# Mutating an antibody Fv against a bacterial helix-turn-helix transcriptional regulator

Target sequence: MPDETGHPALDEMELGAMFAALADPLRRQVVLTLAASQDTVRHCSAFDLPVTKATRTHHFRVLRESGLIRQVDCGNARTNRLRWDDLRARFPDLVALLQAEAEAQAAHGTREGAARPDPEATRI

Starting Fv: VH: EVQLVQSGAEVKKPGSSVKVSCKASGGTFRDYPISWVRQAPGQGLEWMGVIDPEDDIKNYAQKFQGRVTITADESTSTAYMELSSLRSEDTAVYYCARTGRDSSTGKTVTYWGQGTLVTVSS VL: NFMLTQPHSVSESPGKTVTISCTRSSGSIDDEYVQWYQQRPGSAPTTVIYDDDNRPSGVPDRFSGSIDSSSNSASLTISGLKTEDEADYYCQSFDASLESEVFGGGTKLTVL

Predicted starting complex, target first:
């Protein structure tokens, strides 16, 4: 049972629930974005998910209830961070995997959506 | 039940600092961020900032950046807001607020402290 | 950054229905959830609506919240008005670009 904030206790965290949460590409994008920087804290809207507000709320609820993130609610401002210390205590190999995947994502630049001007685009 | 009890009213001179306390009870202190909101006489509510006691991460409103310091002490379940370089326009009631889940419905709710009047006068 | 604009005051008779608007000046009202607070004179605010349209425990079902995307606004509706509903009402949302909470200017509800 999650606590009053909807977070599983350390001994309630289950690997299967975490994999189920990570199976969705949008939820995986959120987790890898948070994993890309140490101590990353981000608001739900900062991930630019291409979904309705209600669907966004559902995705973060699934992540929270899996134990992957700690979500903090102060009014309608909700911040999200990975539960690094808890994940390291219970699932150190998962932490290593998430960090490796986040580094791989950053090296490719495909998830950042970075655009470069194409110097060839104006040629006749 | 979540309760927030604030320190008593203060009278301060311009240029000084004030530190208002907010003792939380109910729930686990580090699970719930504490926000600070002020209200000048006859005016609306103005957000000042927030602290997450879990990792000591803070966000301040741009207007107060550089003058406000929000801290938390887990051992006493108390959050603090310190405002420096006080001016007469800082005269206001200062509230702490905390979001939590209503145990009877499971729904999210915000709990407010009783308010602390800070008067800045020469 | 954006502002939330509320009417300065509204009034209505007991037993009737009142609607208080909250219009977002830039960006979409749908980007972030809206909360509504009630503040009686001399008292701290209390939440009457959170996450657009949800009521906390203890708030009567005659209080309801809604969002109108086409007018870029949120609304608080109070039906069956009682004299105890006389208070100031504030909407609140979040500005992700400033990482800041934004309050509306407040609406004084008079029940007469």
């Amino acid at each position: 049972m999650p606590d009053e904030t909807g977070h599983p206790a350390l001994d309630e965290m289950e690997l299967g629930a975490m994999f189920a949460a990570l199976a969705d590409p949008l939820r995986r994008q959120v987790v890898l974005t948070l994993a890309a920087s140490q101590d990353t804290v981000r608001h739900c809207s900062a991930f630019d998910l291409p979904v309705t507000k209600a669907t966004r709320t559902h995705h973060f609820r699934v992540l929270r209830e899996s134990g992957l993130i700690r979500q903090v609610d102060c009014g309608n401002a909700r911040t999200n961070r990975l539960r690094w210390d808890d994940l390291r205590a219970r699932f150190p190999d998962l932490v290593a995997l998430l960090q490796a995947e986040a580094e791989a994502q950053a090296a490719h630049g495909t998830r950042e959506g970075a655009a470069r001007p194409d110097p060839e685009a104006t040629r006749i | 039940e979540v309760q927030l009890v604030q320190s008593g009213a203060e009278v301060k001179k311009p240029g000084s600092s004030v530190k208002v306390s907010c003792k939380a009870s109910g729930g686990t202190f580090r699970d719930y961020p504490i926000s600070w909101v002020r209200q000048a006489p006859g005016q609306g509510l103005e957000w000042m900032g927030v602290i997450d006691p879990e990792d000591d991460i803070k966000n301040y409103a741009q207007k107060f950046q550089g003058r406000v310091t929000i801290t938390a002490d887990e051992s006493t379940s108390t959050a603090y807001m310190e405002l420096s370089s006080l001016r007469s326009e800082d005269t206001a009631v200062y509230y702490c607020a905390r979001t939590g889940r209503d145990s009877s419905t499971g729904k999210t709710v915000t709990y407010w402290g009783q308010g602390t009047l800070v008067t800045v006068s020469s | 950054n954006f502002m939330l604009t509320q009417p300065h005051s509204v009034s209505e008779s007991p037993g009737k229905t009142v609607t208080i608007s909250c219009t977002r000046s830039s960006g979409s009202i749908d980007d972030e959830y809206v909360q509504w607070y009630q503040q009686r004179p001399g008292s701290a605010p209390t939440t009457v609506i959170y996450d657009d349209d949800n009521r906390p425990s203890g708030v009567p079902d005659r209080f309801s919240g809604s969002i109108d995307s086409s007018s870029n606004s949120a609304s608080l509706t109070i039906s069956g008005l009682k004299t105890e509903d006389e208070a100031d009402y504030y909407c609140q949302s979040f500005d992700a670009s400033l990482e800041s909470e934004v309050f509306g200017g407040g609406t004084k509800l008079t029940v007469l």

The target, a helix-turn-helix regulator, presented a site built around strands carrying R70, V72, D73 and R81, joined by a turn at G75 and N76. The heavy chain met these strands and the target's acidic N-terminal segment. The light chain met the turn and a helix bearing K53, R56 and T57.

Antibody residues carry the prefix H: or L:, target residues have none, and numbering is sequential along each chain. All structures and effects on binding were computed, and none has been tested experimentally.

## H:D52E/H:S103A

H:D52 in CDR-H2 formed a salt bridge with R81, while H:S103 in CDR-H3 had no lasting contact. Predicted affinity increased, and this mutant became the working design. H:E52 kept the bridge and also packed against and hydrogen-bonded to T79. Glutamate's extra reach plausibly helped, although H:A103, still without a steady partner, may have contributed indirectly.

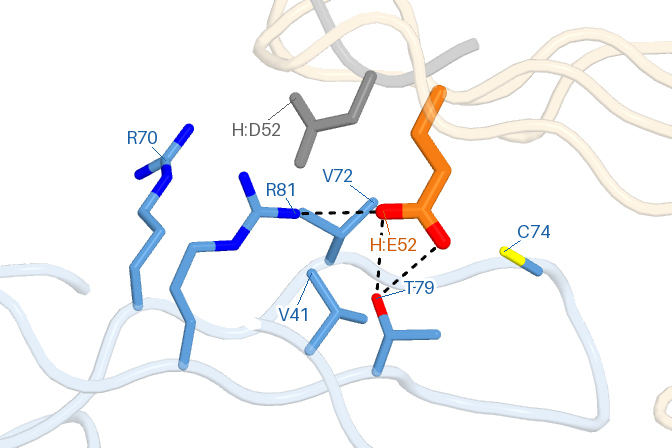
H:D52E near T79 and R81, with the old side chain gray, the new one orange and target residues blue. Here and below, any dashes link polar atoms that lie close in one sampled model; the text follows the consensus of the predictions, so the two can differ.

## L:D30I/L:D31S

In CDR-L1, L:D30 grazed K53, and the backbone of L:D31 hydrogen-bonded to R56. The mutant underperformed in silico. L:I30 made a backbone hydrogen bond to K53, but L:S31 only brushed K53 and R56. Removing two negative charges beside this basic helix may have weakened the attraction.

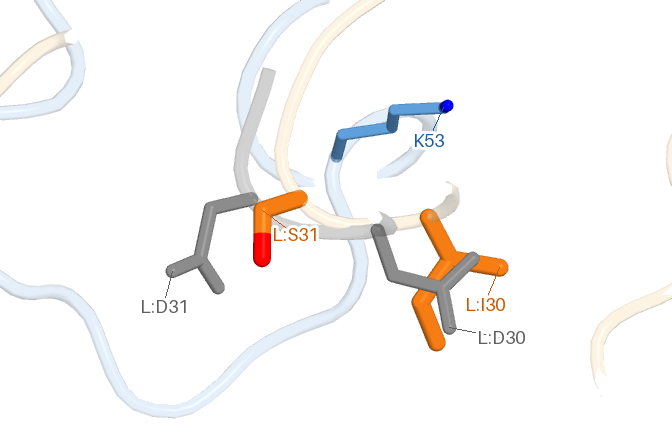
L:D30I/L:D31S beside target K53.

## H:Y32H/H:T99L/H:R101Y/H:T108Y

H:Y32 lay against E4 and T5, and both it and H:R101 hydrogen-bonded to E4. H:T99 rested on D73, which H:T108 just reached. Together, the mutations were expected to hurt. All four new side chains found packing partners, and H:T28 gained a backbone bond to E4. However, the original bonds to E4 disappeared, along with the H:E52 bond to T79 and the H:I57 contact with V41. The new packing apparently did not repay those losses.

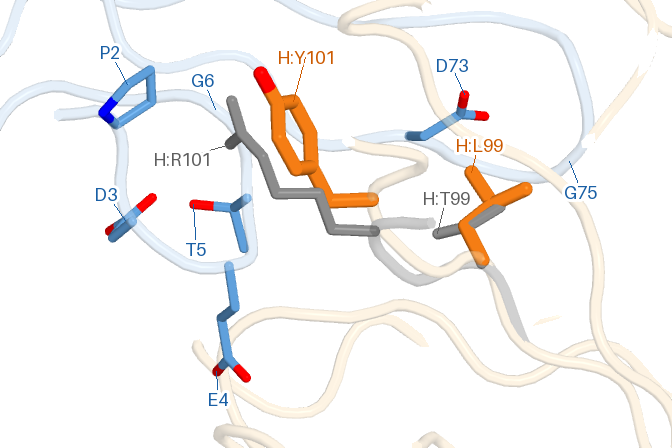
H:T99L/H:R101Y near E4, T5, G6 and D73, with the old binder laid onto the new pose.

## H:T28S/H:D31R/H:P33L/L:E32I

H:T28 skimmed E4, H:D31 paired with R70 near the like-charged D3, and H:P33 covered V72 through C74. L:E32 hydrogen-bonded to S45 and K53 and formed a salt bridge with R56. Predicted affinity decreased sharply, and the complex could not be modeled reliably. Isoleucine cannot replace glutamate's polar side-chain contacts, making L:E32I a suspect, though it was not tested alone.

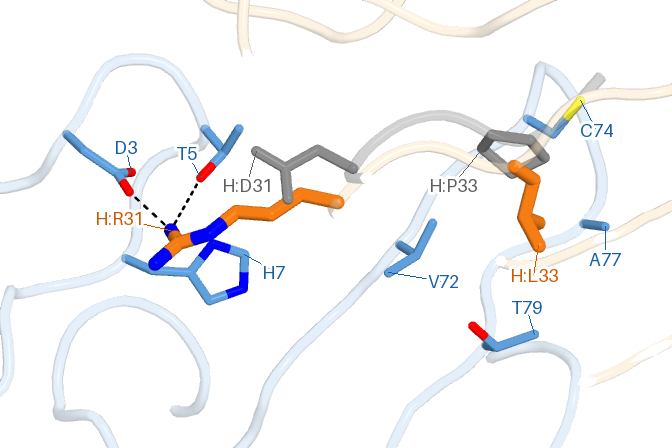
H:D31R/H:P33L with target D3, T5, V72 and C74.

## H:P33L/H:T108K

H:P33 sat on V72, D73 and C74, with H:T108 at the edge of D73. Predicted affinity was essentially unchanged, so the working design was retained. H:L33 still covered V72 and C74, suggesting that this patch could accept another nonpolar side chain, while H:K108 hardly reached the turn. A new salt bridge between H:R101 and D73 may have offset losses elsewhere, including the hydrogen bond to T79.

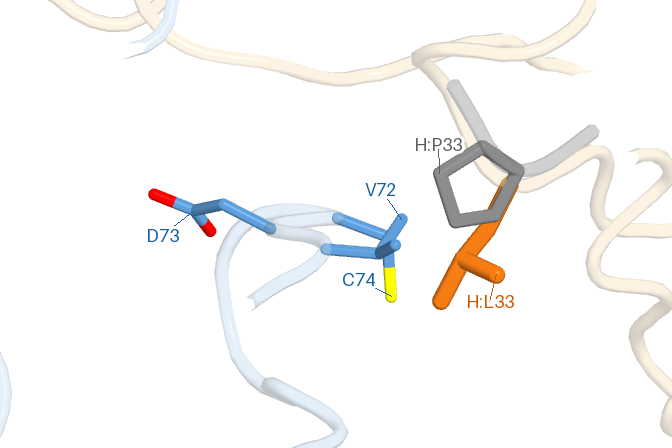
H:P33L against V72, D73 and C74.

## L:Q92Y/L:S93Q

Both CDR-L3 residues made only glancing contact with N76. The pair of mutations was expected to hurt. No dependable pose emerged, so crowding of the turn by the larger side chains remained only a possibility.

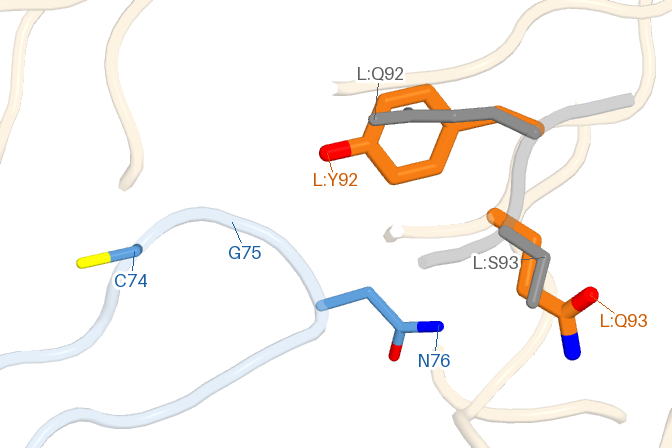
L:Q92Y/L:S93Q near C74, G75 and N76.

## H:D55R/L:Y33L

H:D55 formed a salt bridge with R81. L:Y33 lay against K53 and hydrogen-bonded to T57 and, through its backbone, N76. This mutant underperformed badly in silico, and its placement was uncertain. Arginine would face another positive charge, and leucine lacks tyrosine's ring and hydroxyl, so either mutation could have been responsible.

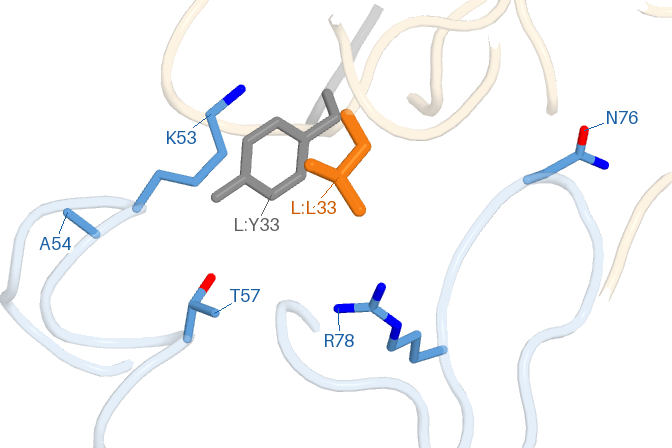
L:Y33L among K53, T57 and N76.

## H:R101Y/H:T108Y

H:R101 hydrogen-bonded to the E4 backbone, and H:T108 lightly touched D73. A large decrease in predicted affinity followed, with no trustworthy pose to explain it. Losing a positive charge near the acidic segment may have mattered. The same pair had fared less badly alongside H:Y32H/H:T99L, suggesting that its cost depended on its neighbors.

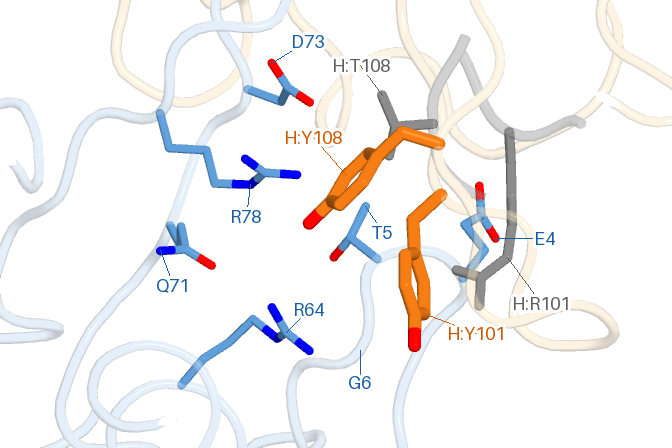
H:R101Y/H:T108Y with target E4, D73 and R78.

## H:D31K/H:T110D

H:D31 bridged to R70 but sat close to the acidic D3, and H:T110 had no regular partner. The mutant outperformed the working design by a wide margin in silico and replaced it. H:K31 formed a salt bridge with D3, H:D55 picked up R70, and H:A103 settled against T5. Turning repulsion into attraction was a plausible cause, but H:D110, despite lacking a stable contact, might have influenced CDR-H3.

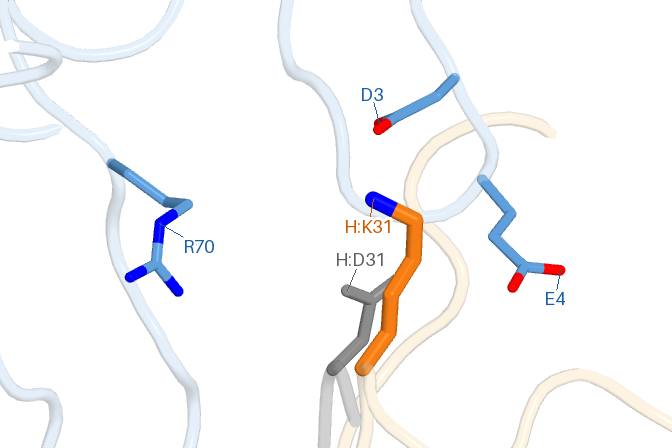
H:D31K near D3, E4 and R70.

## H:K31D/H:G100Y/H:T108Y/L:E101Q

H:K31 paired with D3, H:G100 grazed D73, H:T108 had no persistent contact, and L:E101 hydrogen-bonded to N76. The combination was expected to help and became the working design. H:Y100 packed against D73, H:Y108 brushed G75, and L:Q101 preserved the N76 bond. The restored H:D31 rested on T5 near the like-charged E4, giving up the D3 bridge, and H:Y32 lost its hold on E4. Added aromatic packing may have outweighed these costs, although no mutation could be credited individually.

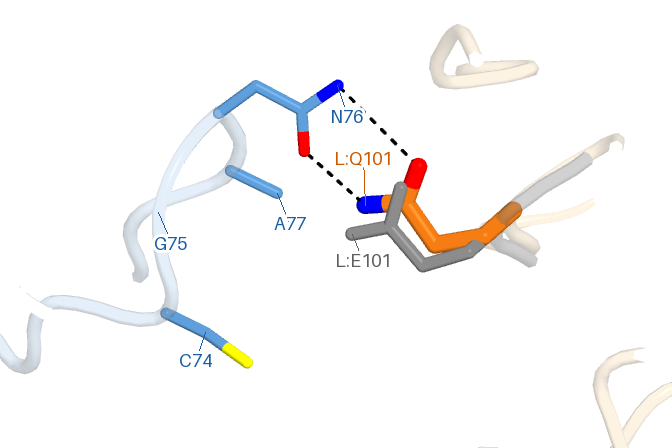
L:E101Q beside G75, N76 and A77.

## L:D31Y/L:F94H

The L:D31 backbone hydrogen-bonded to R56, while L:F94 nestled against H43 and A77. Predicted affinity fell steeply, leaving the binding geometry unresolved. Removing an acid near the basic helix or making the packing ring smaller and more polar could each have contributed.

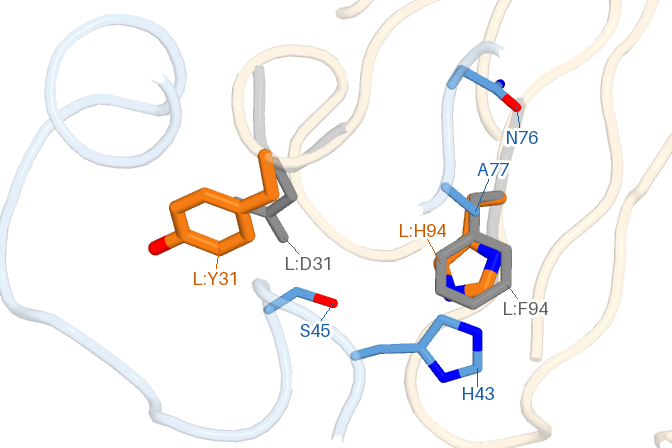
L:D31Y/L:F94H near H43, S45 and A77, with the mutant laid onto the earlier design's pose.

## H:T28N/H:P33M/H:T99M/L:Q101T

H:T28 just reached E4, and H:P33 covered V72 through C74. H:T99 shared a backbone hydrogen bond with G75, and L:Q101 bonded to N76. In silico, the mutant underperformed. Both hydrogen bonds survived, and H:M33 packed against V72, C74 and T79, but H:N28 had no steady contact and L:Y33 lost its bond to N76. With other interactions gained elsewhere, the contacts did not clearly explain the decline.

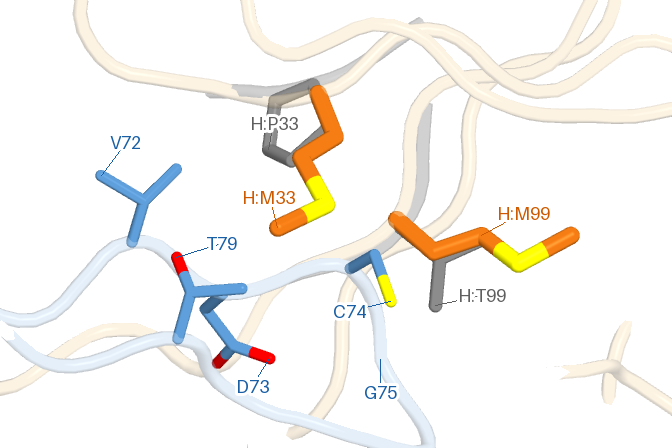
H:P33M/H:T99M near V72, C74, G75 and T79.

## H:Y32N/H:Y108R

H:Y32 rested on T5, and H:Y108 skimmed G75. These mutations lowered predicted affinity. H:R108 packed against G75 and bonded to its backbone, but H:N32 lost contact with the target. The hydrogen bonds from H:R101 to D73 and L:E99 to H43 also vanished, so the local gain probably cost too much elsewhere.

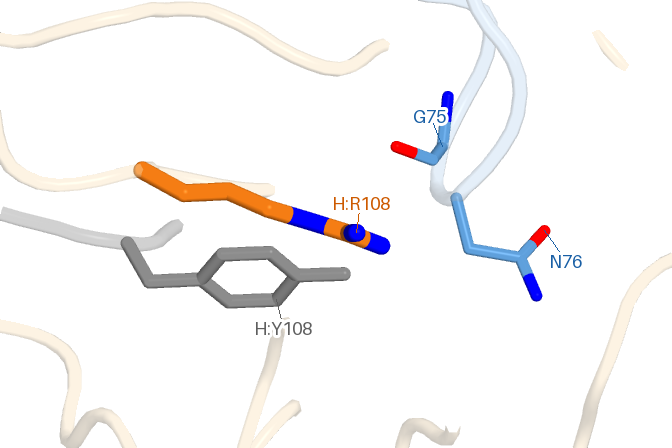
H:Y108R beside G75 and N76.

## H:Y32R/L:Y33D

H:Y32 lay on T5, while L:Y33 packed along K53 and hydrogen-bonded to K53, T57 and N76. Replacing both tyrosines was expected to hurt considerably. H:R32 scarcely reached E4 and T5. L:D33 gained a salt bridge with K53 and kept the N76 bond, but lost the packing and the T57 bond. Complementary charge seemed a poor substitute for the fit of these rings.

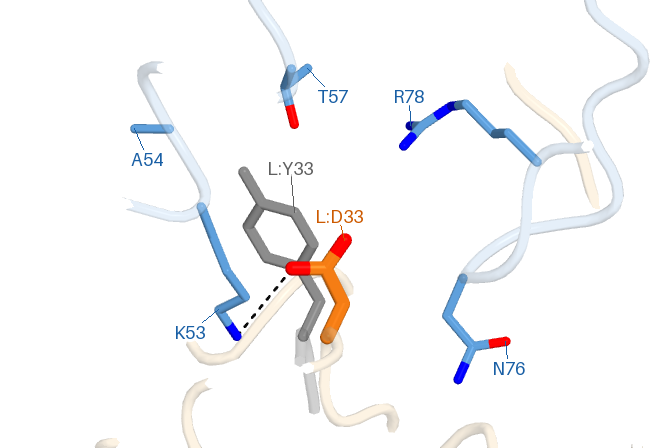
L:Y33D with target K53, T57 and N76.

## H:Y100R/H:R101L/H:S104K/L:D30N

H:Y100 packed against D73, and H:R101 bonded to it through the backbone while lying near the like-charged R78. H:S104 rested on E4, and L:D30 brushed K53. Predicted affinity decreased. H:R100 formed a salt bridge with E4, but the other new residues made only marginal contacts. A looser hold on D73 may have outweighed the new charge pair.

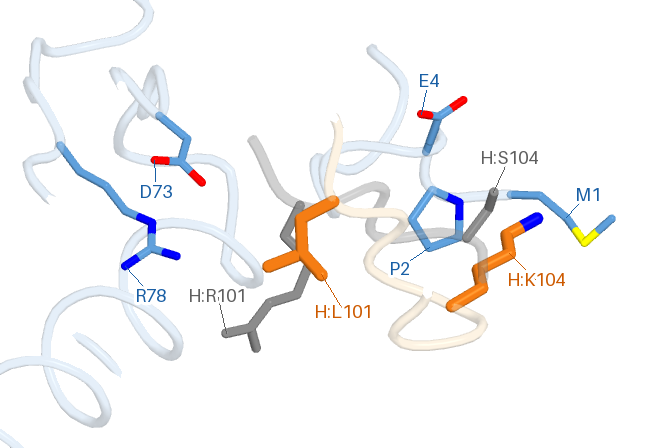
H:R101L/H:S104K near M1, E4, D73 and R78.

## The resulting design

The best design carried H:D52E/H:G100Y/H:S103A/H:T108Y/H:T110D/L:E101Q, with H:D31 back to its starting identity. It far outperformed the starting Fv in silico, and its interface was modeled with confidence.

Final Fv: VH: EVQLVQSGAEVKKPGSSVKVSCKASGGTFRDYPISWVRQAPGQGLEWMGVIEPEDDIKNYAQKFQGRVTITADESTSTAYMELSSLRSEDTAVYYCARTYRDASTGKYVDYWGQGTLVTVSS VL: NFMLTQPHSVSESPGKTVTISCTRSSGSIDDEYVQWYQQRPGSAPTTVIYDDDNRPSGVPDRFSGSIDSSSNSASLTISGLKTEDEADYYCQSFDASLESQVFGGGTKLTVL

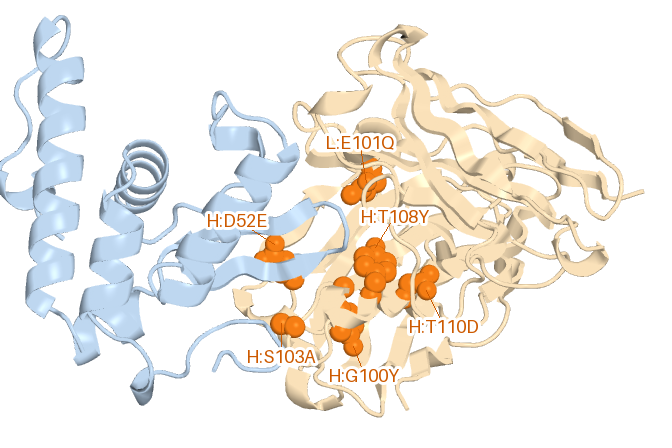
The whole final complex, with the target pale blue, the binder pale orange and side chains that differ from the start as orange spheres.

## What this target wants from a binder

Along the target's strands, the predictions favored an acidic CDR-H2: H:E52, H:E54 and H:D55 facing R70 and R81, with H:E52 long enough to reach T79 as well. The V72 and C74 patch suited nonpolar H:P33, with leucine apparently tolerated. Aromatic H:Y32 and H:Y100 covered T5 and D73, while small H:A103 and H:S104 fitted against the N-terminal segment.

On the light chain, the predictions favored acidic residues around the basic helix, with L:E32 pairing with R56 and L:D52 with K53. L:Y33 supplied a ring for K53 and a hydroxyl for T57, L:F94 supplied a ring for H43 and A77, and polar L:Q101 met N76.

The predictions argued against stripping acids from CDR-L1, reversing the charge of H:D55, enlarging L:Q92 and L:S93 together, or trading packed tyrosines for charged residues. Every mutant that replaced H:Y32, H:R101 or L:Y33 underperformed in silico. Because the mutations came in groups, these preferences are inferences about each position.